The target is a TIGR04076 family protein from Clostridia.

Target sequence: MARVIAEITEVRGSGQCSAGHRVGERFVFTQEKTPALCPWALGALLAPAAVLLNGGRFYWAEGDEPTLWACPDPDITVVFRLYREEE

Starting binder sequence: GVDRNFINYYFVTIDREARKIFAKFANGEGLDNVEAVADEAVAEFVEDIQEEIEDADDDDDKKEMEKYLQYAVNALKLYALLVAAWLKAKQ

Computed backbone of the complex, before any changes:
Amino acid sequence: MARVIAEITEVRGSGQCSAGHRVGERFVFTQEKTPALCPWALGALLAPAAVLLNGGRFYWAEGDEPTLWACPDPDITVVFRLYREEE
Amino acid sequence: GVDRNFINYYFVTIDREARKIFAKFANGEGLDNVEAVADEAVAEFVEDIQEEIEDADDDDDKKEMEKYLQYAVNALKLYALLVAAWLKAKQ
């Protein structure tokens, strides 16, 4: 079964994400599961995760490259790398 | 498989509905009936994406688009529940 991994690769800004997110954390999207992220981050990831989970590609990405997505918090910005994975 | 134009529209439409859901709950609207907020967003999403499915020429593409549709319907419902629960916990 396919799944999409959202891995935190960077936390920008001085301070900590209020949801406690840190580099190296992984979140898993599947057909039945949407991970518990803070609502701002999840809102930013929902559409790209849906595209990737269904096997879609982004027009700016070459081949099967992971894509980077950021939460909208301008003070403590969490950057996720999203990629599709087969079990 | 589905073409680039469908992928772009699917992405934008999901993002639009997720933003609407979040904005309603953040403004204190609909927290007493989360299901109704989710159902409205899903109905708007389905209407737009179903039109694209009906316009597709290839039956295999239609089937694949329906898989995209079904996932996003579920994802939007779960998103609404998660956002509402998070905001209620902050009150």
């Amino acid at each position: 079964m396919a799944r999409v991994i959202a891995e935190i690769t960077e936390v920008r800004g001085s301070g900590q994400c209020s949801a406690g997110h840190r580099v190296g954390e992984r979140f898993v999207f599947t057909q039945e599961k949407t991970p518990a992220l803070c609502p701002w981050a999840l809102g930013a990831l929902l559409a790209p995760a849906a595209v990737l989970l269904n096997g879609g590609r982004f027009y700016w990405a070459e081949g099967d490259e992971p894509t980077l997505w950021a939460c909208p918090d301008p003070d403590i910005t969490v950057v996720f790398r999203l990629y599709r994975e087969e079990e | 498989g589905v073409d680039r134009n469908f992928i772009n529209y699917y992405f934008v439409t999901i993002d639009r509905e997720a933003r609407k859901i979040f904005a309603k709950f953040a403004n204190g609207e609909g927290l007493d009936n989360v299901e109704a907020v989710a159902d409205e967003a899903v109905a708007e999403f389905v209407e737009d994406i179903q039109e694209e499915i009906e316009d597709a020429d290839d039956d295999d593409d239609k089937k694949e688009m329906e898989k995209y549709l079904q996932y996003a319907v579920n994802a939007l419902k779960l998103y609404a529940l998660l956002v509402a629960a998070w905001l209620k916990a902050k009150q």

Every structure and effect described here comes from a computed prediction rather than a measurement.

What does Y71F do, given that Y71 in the binder's third helix rests against the target's Q31, A50 and L53? Predicted affinity falls sharply from the starting design. F71 keeps all three partners and adds T30, so the contacts do not explain why removing the hydroxyl costs so much.

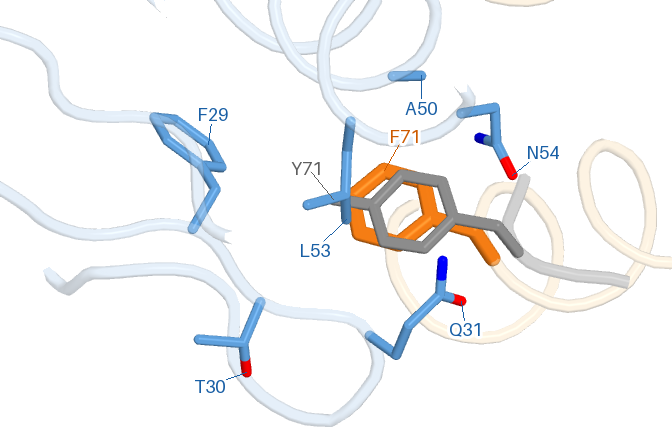
Y71F beside target Q31, A50 and L53, with the old side chain gray, the new one orange and target residues blue. Each close-up shows one of several predicted models, with close polar atoms joined by dashes; the text counts only contacts that most of the models share.

How about D15V, at a first-helix position that only grazes the target's G43 and A47? The result is a large predicted loss, with no reliable placement of the binder. Valine's branched side chain may sit poorly in this helix, though such slight contacts offer little explanation.

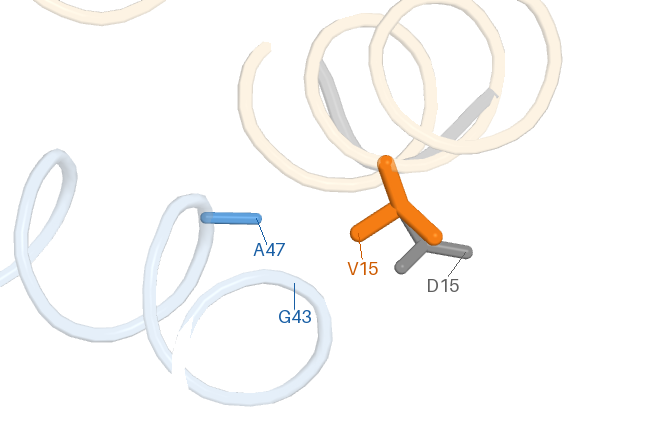
D15V overlaid on the earlier pose, near target G43 and A47.

What happens with K67G/L82R/W86K? Binder K67 brushes the target's N54, L82 lies against its T34 and L42, and W86 covers its P39. The combination is computed to be strongly unfavorable, and the binding mode becomes uncertain. Two positive charges on a largely nonpolar patch are a plausible cause, but no single mutation can be blamed.

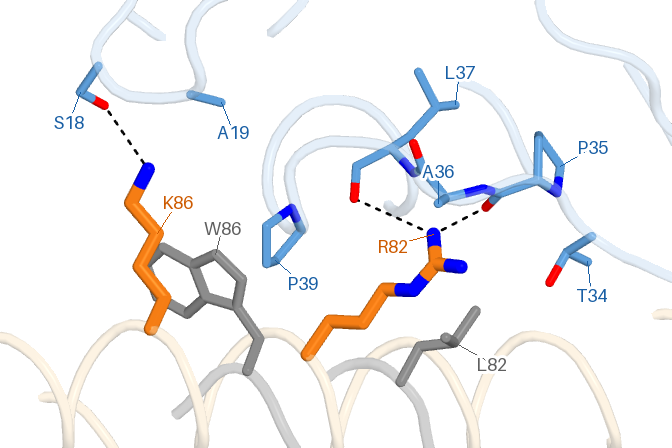
L82R and W86K near target T34, L37 and P39.

Where does Y10F lead, when binder Y10 touches the target's A50 and V51 and hydrogen-bonds to its N54? Predicted affinity decreases steeply, and no dependable complex emerges. Phenylalanine cannot make that hydrogen bond, which may matter in this particular arrangement of the binder.

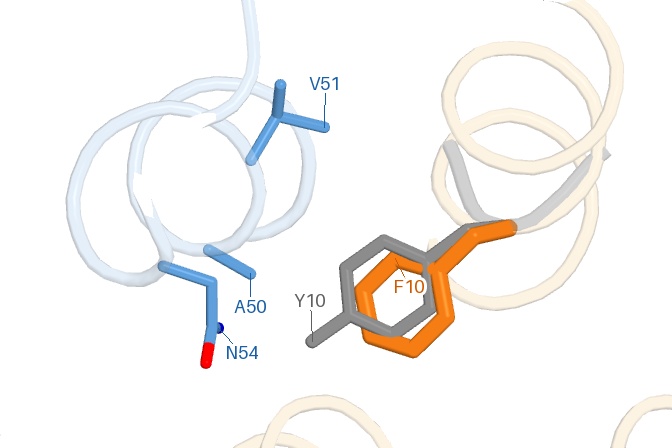
Y10F overlaid on the earlier pose, with target A50, V51 and N54.

What of F22R, which replaces a binder ring lying against the target's P39 and W40? Predicted affinity rises, and this variant becomes the running best. R22 stays on W40 while giving up P39. Arginine's flat, charged tip can lie against a tryptophan ring while remaining partly in water, which may suit this edge of the site.

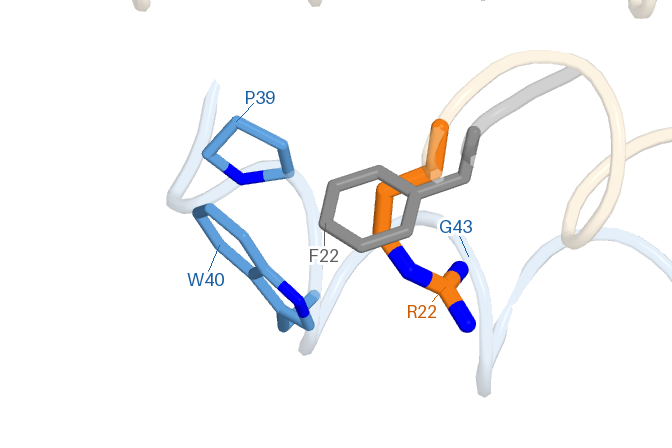
F22R beside target P39 and W40.

With binder R22 on the target's W40 and binder E64 just reaching its N54, what follows from R22K/E64Q? The pair is predicted to impair binding severely, leaving the binder's position unresolved. Lysine keeps the charge but lacks arginine's flat tip, although the charge removed at position 64 could equally be responsible.

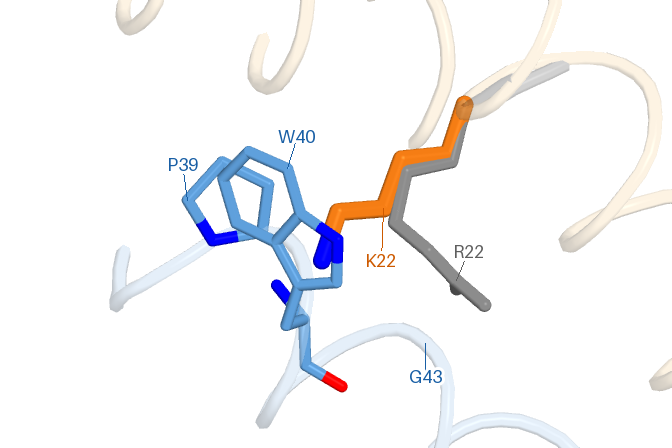
R22K overlaid on the earlier pose, near target P39 and W40.

How does R4G/I14V/Y79Q fare? Binder R4 leans on the target's Y59 and I14 on its L46 and A47, while Y79 contacts its L42, G43 and L46 and hydrogen-bonds to the P39 backbone. Predicted affinity drops far below the running best, with no trustworthy pose. All three side chains shrink, probably stripping packing from several places at once.

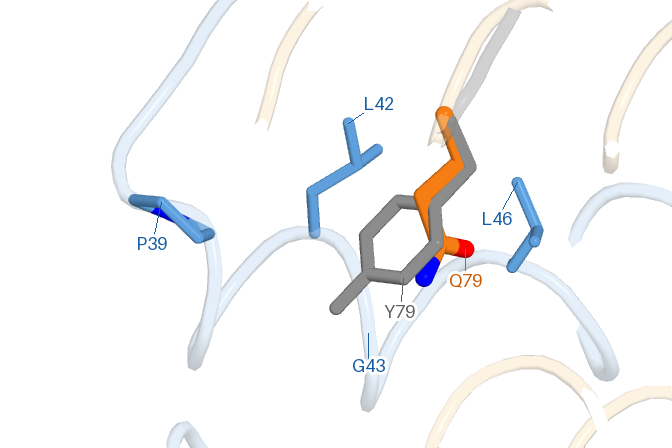
Y79Q overlaid on the earlier pose, among target P39, L42, G43 and L46.

And Y10V/Y71N, where binder Y10 meets the target's A50, V51 and N54, and Y71 its Q31, A50 and L53? This brings a heavy predicted loss, and the binder finds no settled position. Removing both rings around the target's A50 may leave too little cover there, though their separate shares are unknown.

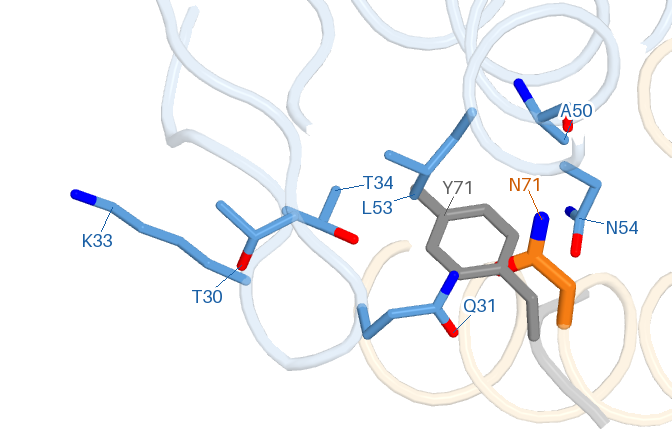
Y71N overlaid on the earlier pose, near target Q31, A50 and L53.

What comes of A75E/Y79F/L87F? Binder A75 sits on the target's L46, Y79 bonds to its P39 backbone and packs beside L42, G43 and L46, and L87 skims its W40. The variant is computed to be highly unfavorable and yields no convincing complex. A charge against leucine and the removal of a hydrogen-bonding hydroxyl are both reasonable suspects.

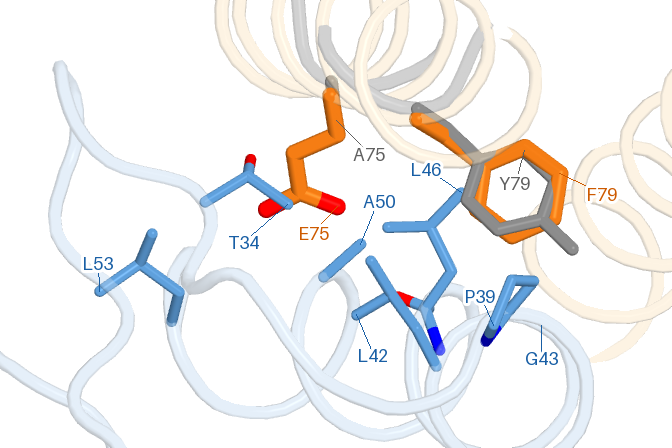
Y79F and A75E overlaid on the earlier pose, near target P39, L42 and L46.

What does K67G/Y71F bring, with binder K67 at the fringe of the target's N54 and Y71 on its Q31, A50 and L53? Predicted affinity increases, making this the running best. The G67 backbone hydrogen-bonds to the target's Q31 and N54, and F71 adds its F29 and L46. Binder Y68 gains packing on A50 and V51 but loses a backbone bond to N54. Binder Y10 trades V51 for A47 and gives up its own N54 bond, so that bond is not always needed.

Glycine may let the helix settle closer. Both mutations appeared in earlier predicted losses, before R22 was present, so their value seems to depend on the surrounding sequence.

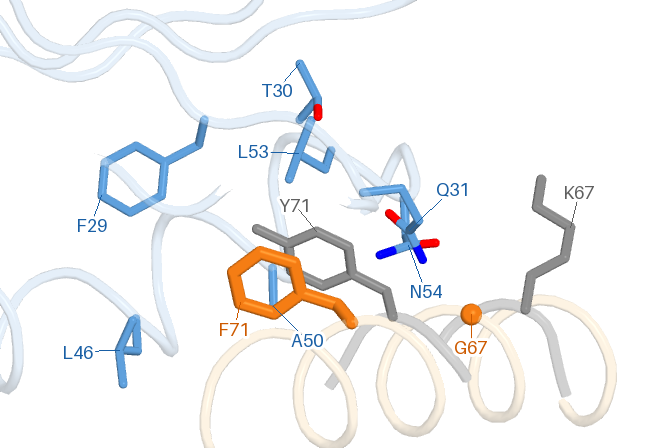
Y71F and K67G with target F29, Q31, L46 and N54.

Binder I14 contacts the target's L46 and A47, Y68 lies over its A50, V51 and N54, and A75 lightly meets its T34 and L46, so what does I14M/Y68R/A75H do? Predicted affinity falls a long way, and the pose is uncertain. Losing the ring at 68 or crowding position 75 could each account for this.

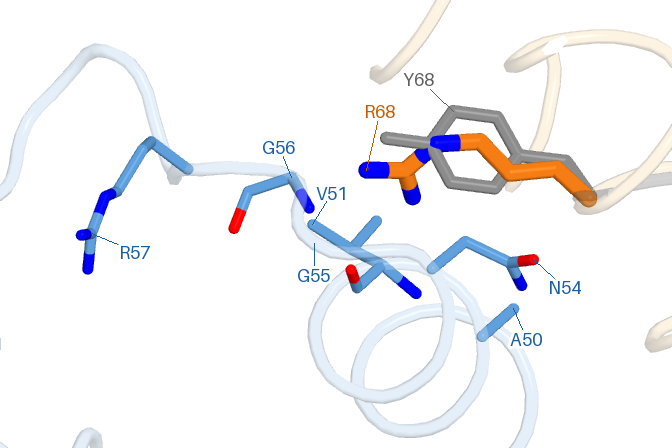
Y68R overlaid on the earlier pose, near target A50, V51 and N54.

What about D15S, now that binder D15 has no persistent contact with the target? It gives a large predicted loss and no well-defined complex. The contacts do not explain this, and an indirect effect on the binder's helix is only a possibility.

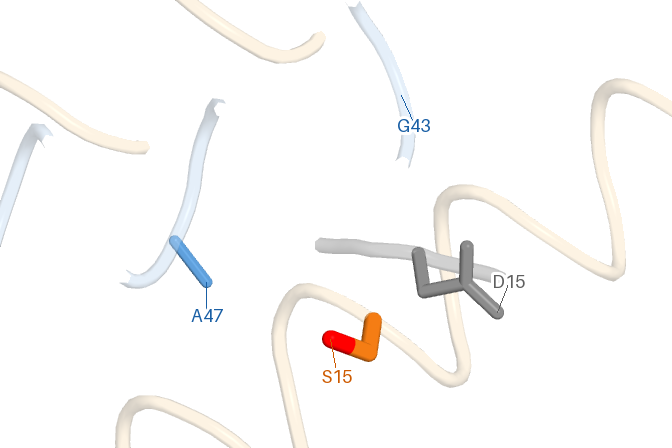
D15S near target G43 and A47.

How does the complex respond to Y68D/Y79S/K90H? Binder Y68 covers the target's A50, V51 and N54, Y79 holds its P39, L42 and G43, and K90 has no lasting partner. The set is predicted to impair binding greatly, and the binder cannot be placed with confidence. Small polar side chains probably cannot fill the space that two tyrosines leave.

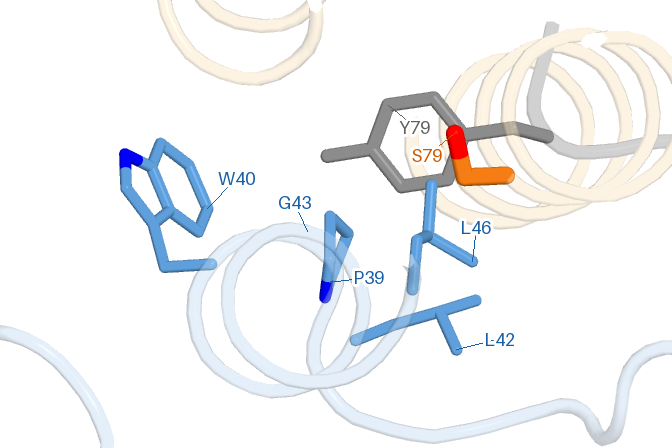
Y79S overlaid on the earlier pose, near target P39, L42 and G43.

What results from F11M/A26V/L78D? Binder F11 nestles among the target's A47, P48, F58 and W69, A26 makes no regular contact, and L78 touches its K33 and T34. The variant is computed to be favorable and takes over as the running best.

M11 leaves the target's W69 but adds V51, Y59 and W60, perhaps because a flexible chain follows this nonpolar surface better than a rigid ring. V26 reaches the target's W40, and D78 hydrogen-bonds to its T34 backbone. Binder R4 and Y68 also gain hydrogen bonds, while Y10, Y68 and F71 shed some packing. The credit cannot be divided among the mutations.

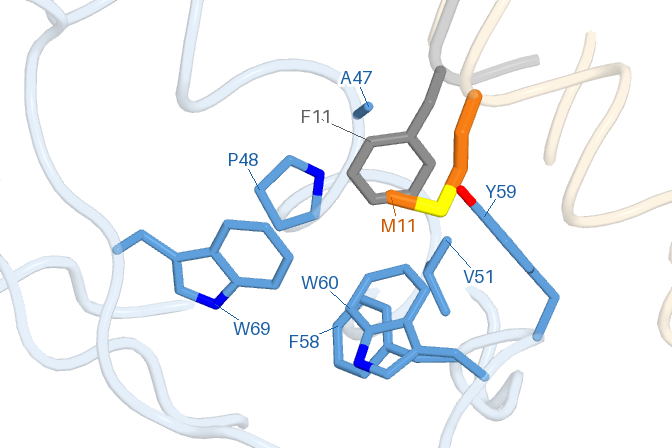
F11M among target P48, V51, F58, Y59, W60 and W69.

Where does N8Y/Y79W/K90S take the design? Binder N8 rests on the target's Y59, Y79 spans its P39, L42, G43 and L46, and K90 grazes its S18. Predicted affinity decreases, though less drastically than in the earlier losses. Y8 stays on Y59, and W79 keeps the P39 backbone bond but no longer packs on that proline. Despite new contacts from binder Q70 and V83, binder R22, V26 and W86 lose the target's P39, W40 and L37, respectively. The larger ring may be nudging this end of the interface apart.

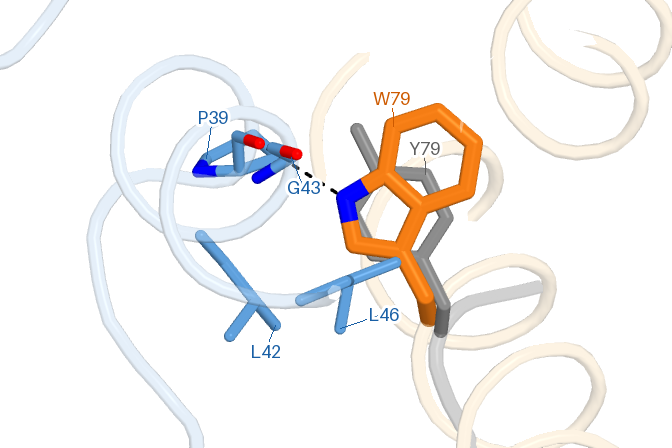
Y79W with target P39, L42, G43 and L46.

What is the effect of L82V, where binder L82 now touches the target's A36? Predicted affinity is essentially unchanged, and the running best keeps leucine. V82 meets both A36 and L42, suggesting that a smaller nonpolar side chain serves about as well.

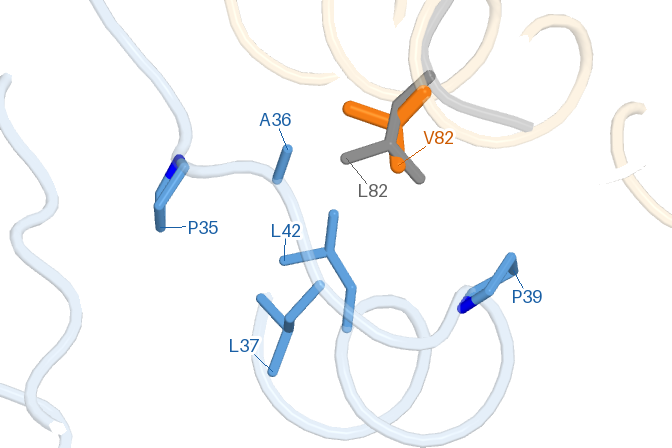
L82V beside target A36 and L42.

And what does D15N/F71S/L82I do, with binder D15 just touching the target's G43, F71 on its Q31, A50 and L53, and L82 on its A36? Predicted affinity holds about level, so these mutations are not carried forward. N15 remains peripheral, S71 hydrogen-bonds to the target's Q31 and N54, and I82 contacts its T34, A36 and L42. Packing shifts along the first helix, and binder R4 loses a hydrogen bond. The new polar contacts may compensate for the missing ring.

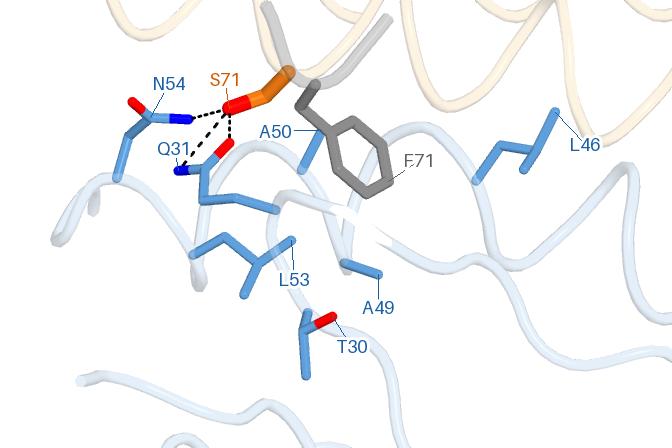
F71S near target Q31, A50, L53 and N54.

The best design overall carries F11M/F22R/A26V/K67G/Y71F/L78D, with a confidently modelled interface and a large predicted gain over the start.

Final binder sequence: GVDRNFINYYMVTIDREARKIRAKFVNGEGLDNVEAVADEAVAEFVEDIQEEIEDADDDDDKKEMEGYLQFAVNALKDYALLVAAWLKAKQ

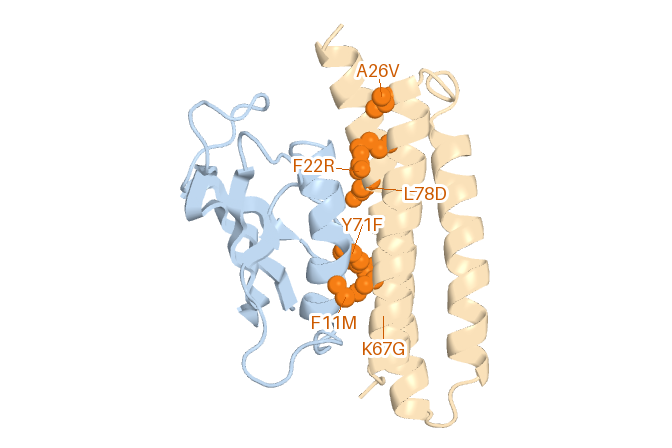
The final complex, with the target pale blue, the binder pale orange and side chains that differ from the start as orange spheres.

So what does this target want from a binder? The predictions favor nonpolar cover for its stretch from L46 to V51 and the nearby F58, Y59 and W60, supplied by binder Y10, M11, I14 and Y68. Around the target's P39 and W40, they favor Y79 with its bond to the target backbone, V83, W86 and arginine at 22, accompanied by V26. Polar contacts line the margins: binder R4 pairs with the target's E62, N74 bonds to the Q31 backbone, and D78 to the T34 backbone.

Position 82 accepts leucine, valine or isoleucine. Position 71 depends on context, with phenylalanine or serine accommodated in designs that have glycine at 67. The predictions argue against Y10F and against valine or serine at 15, each tested alone. With less certainty, since these changes came in groups, they also discourage replacing Y68 or Y79, putting bulky polar residues at 75, and placing positive charges at 82 and 86.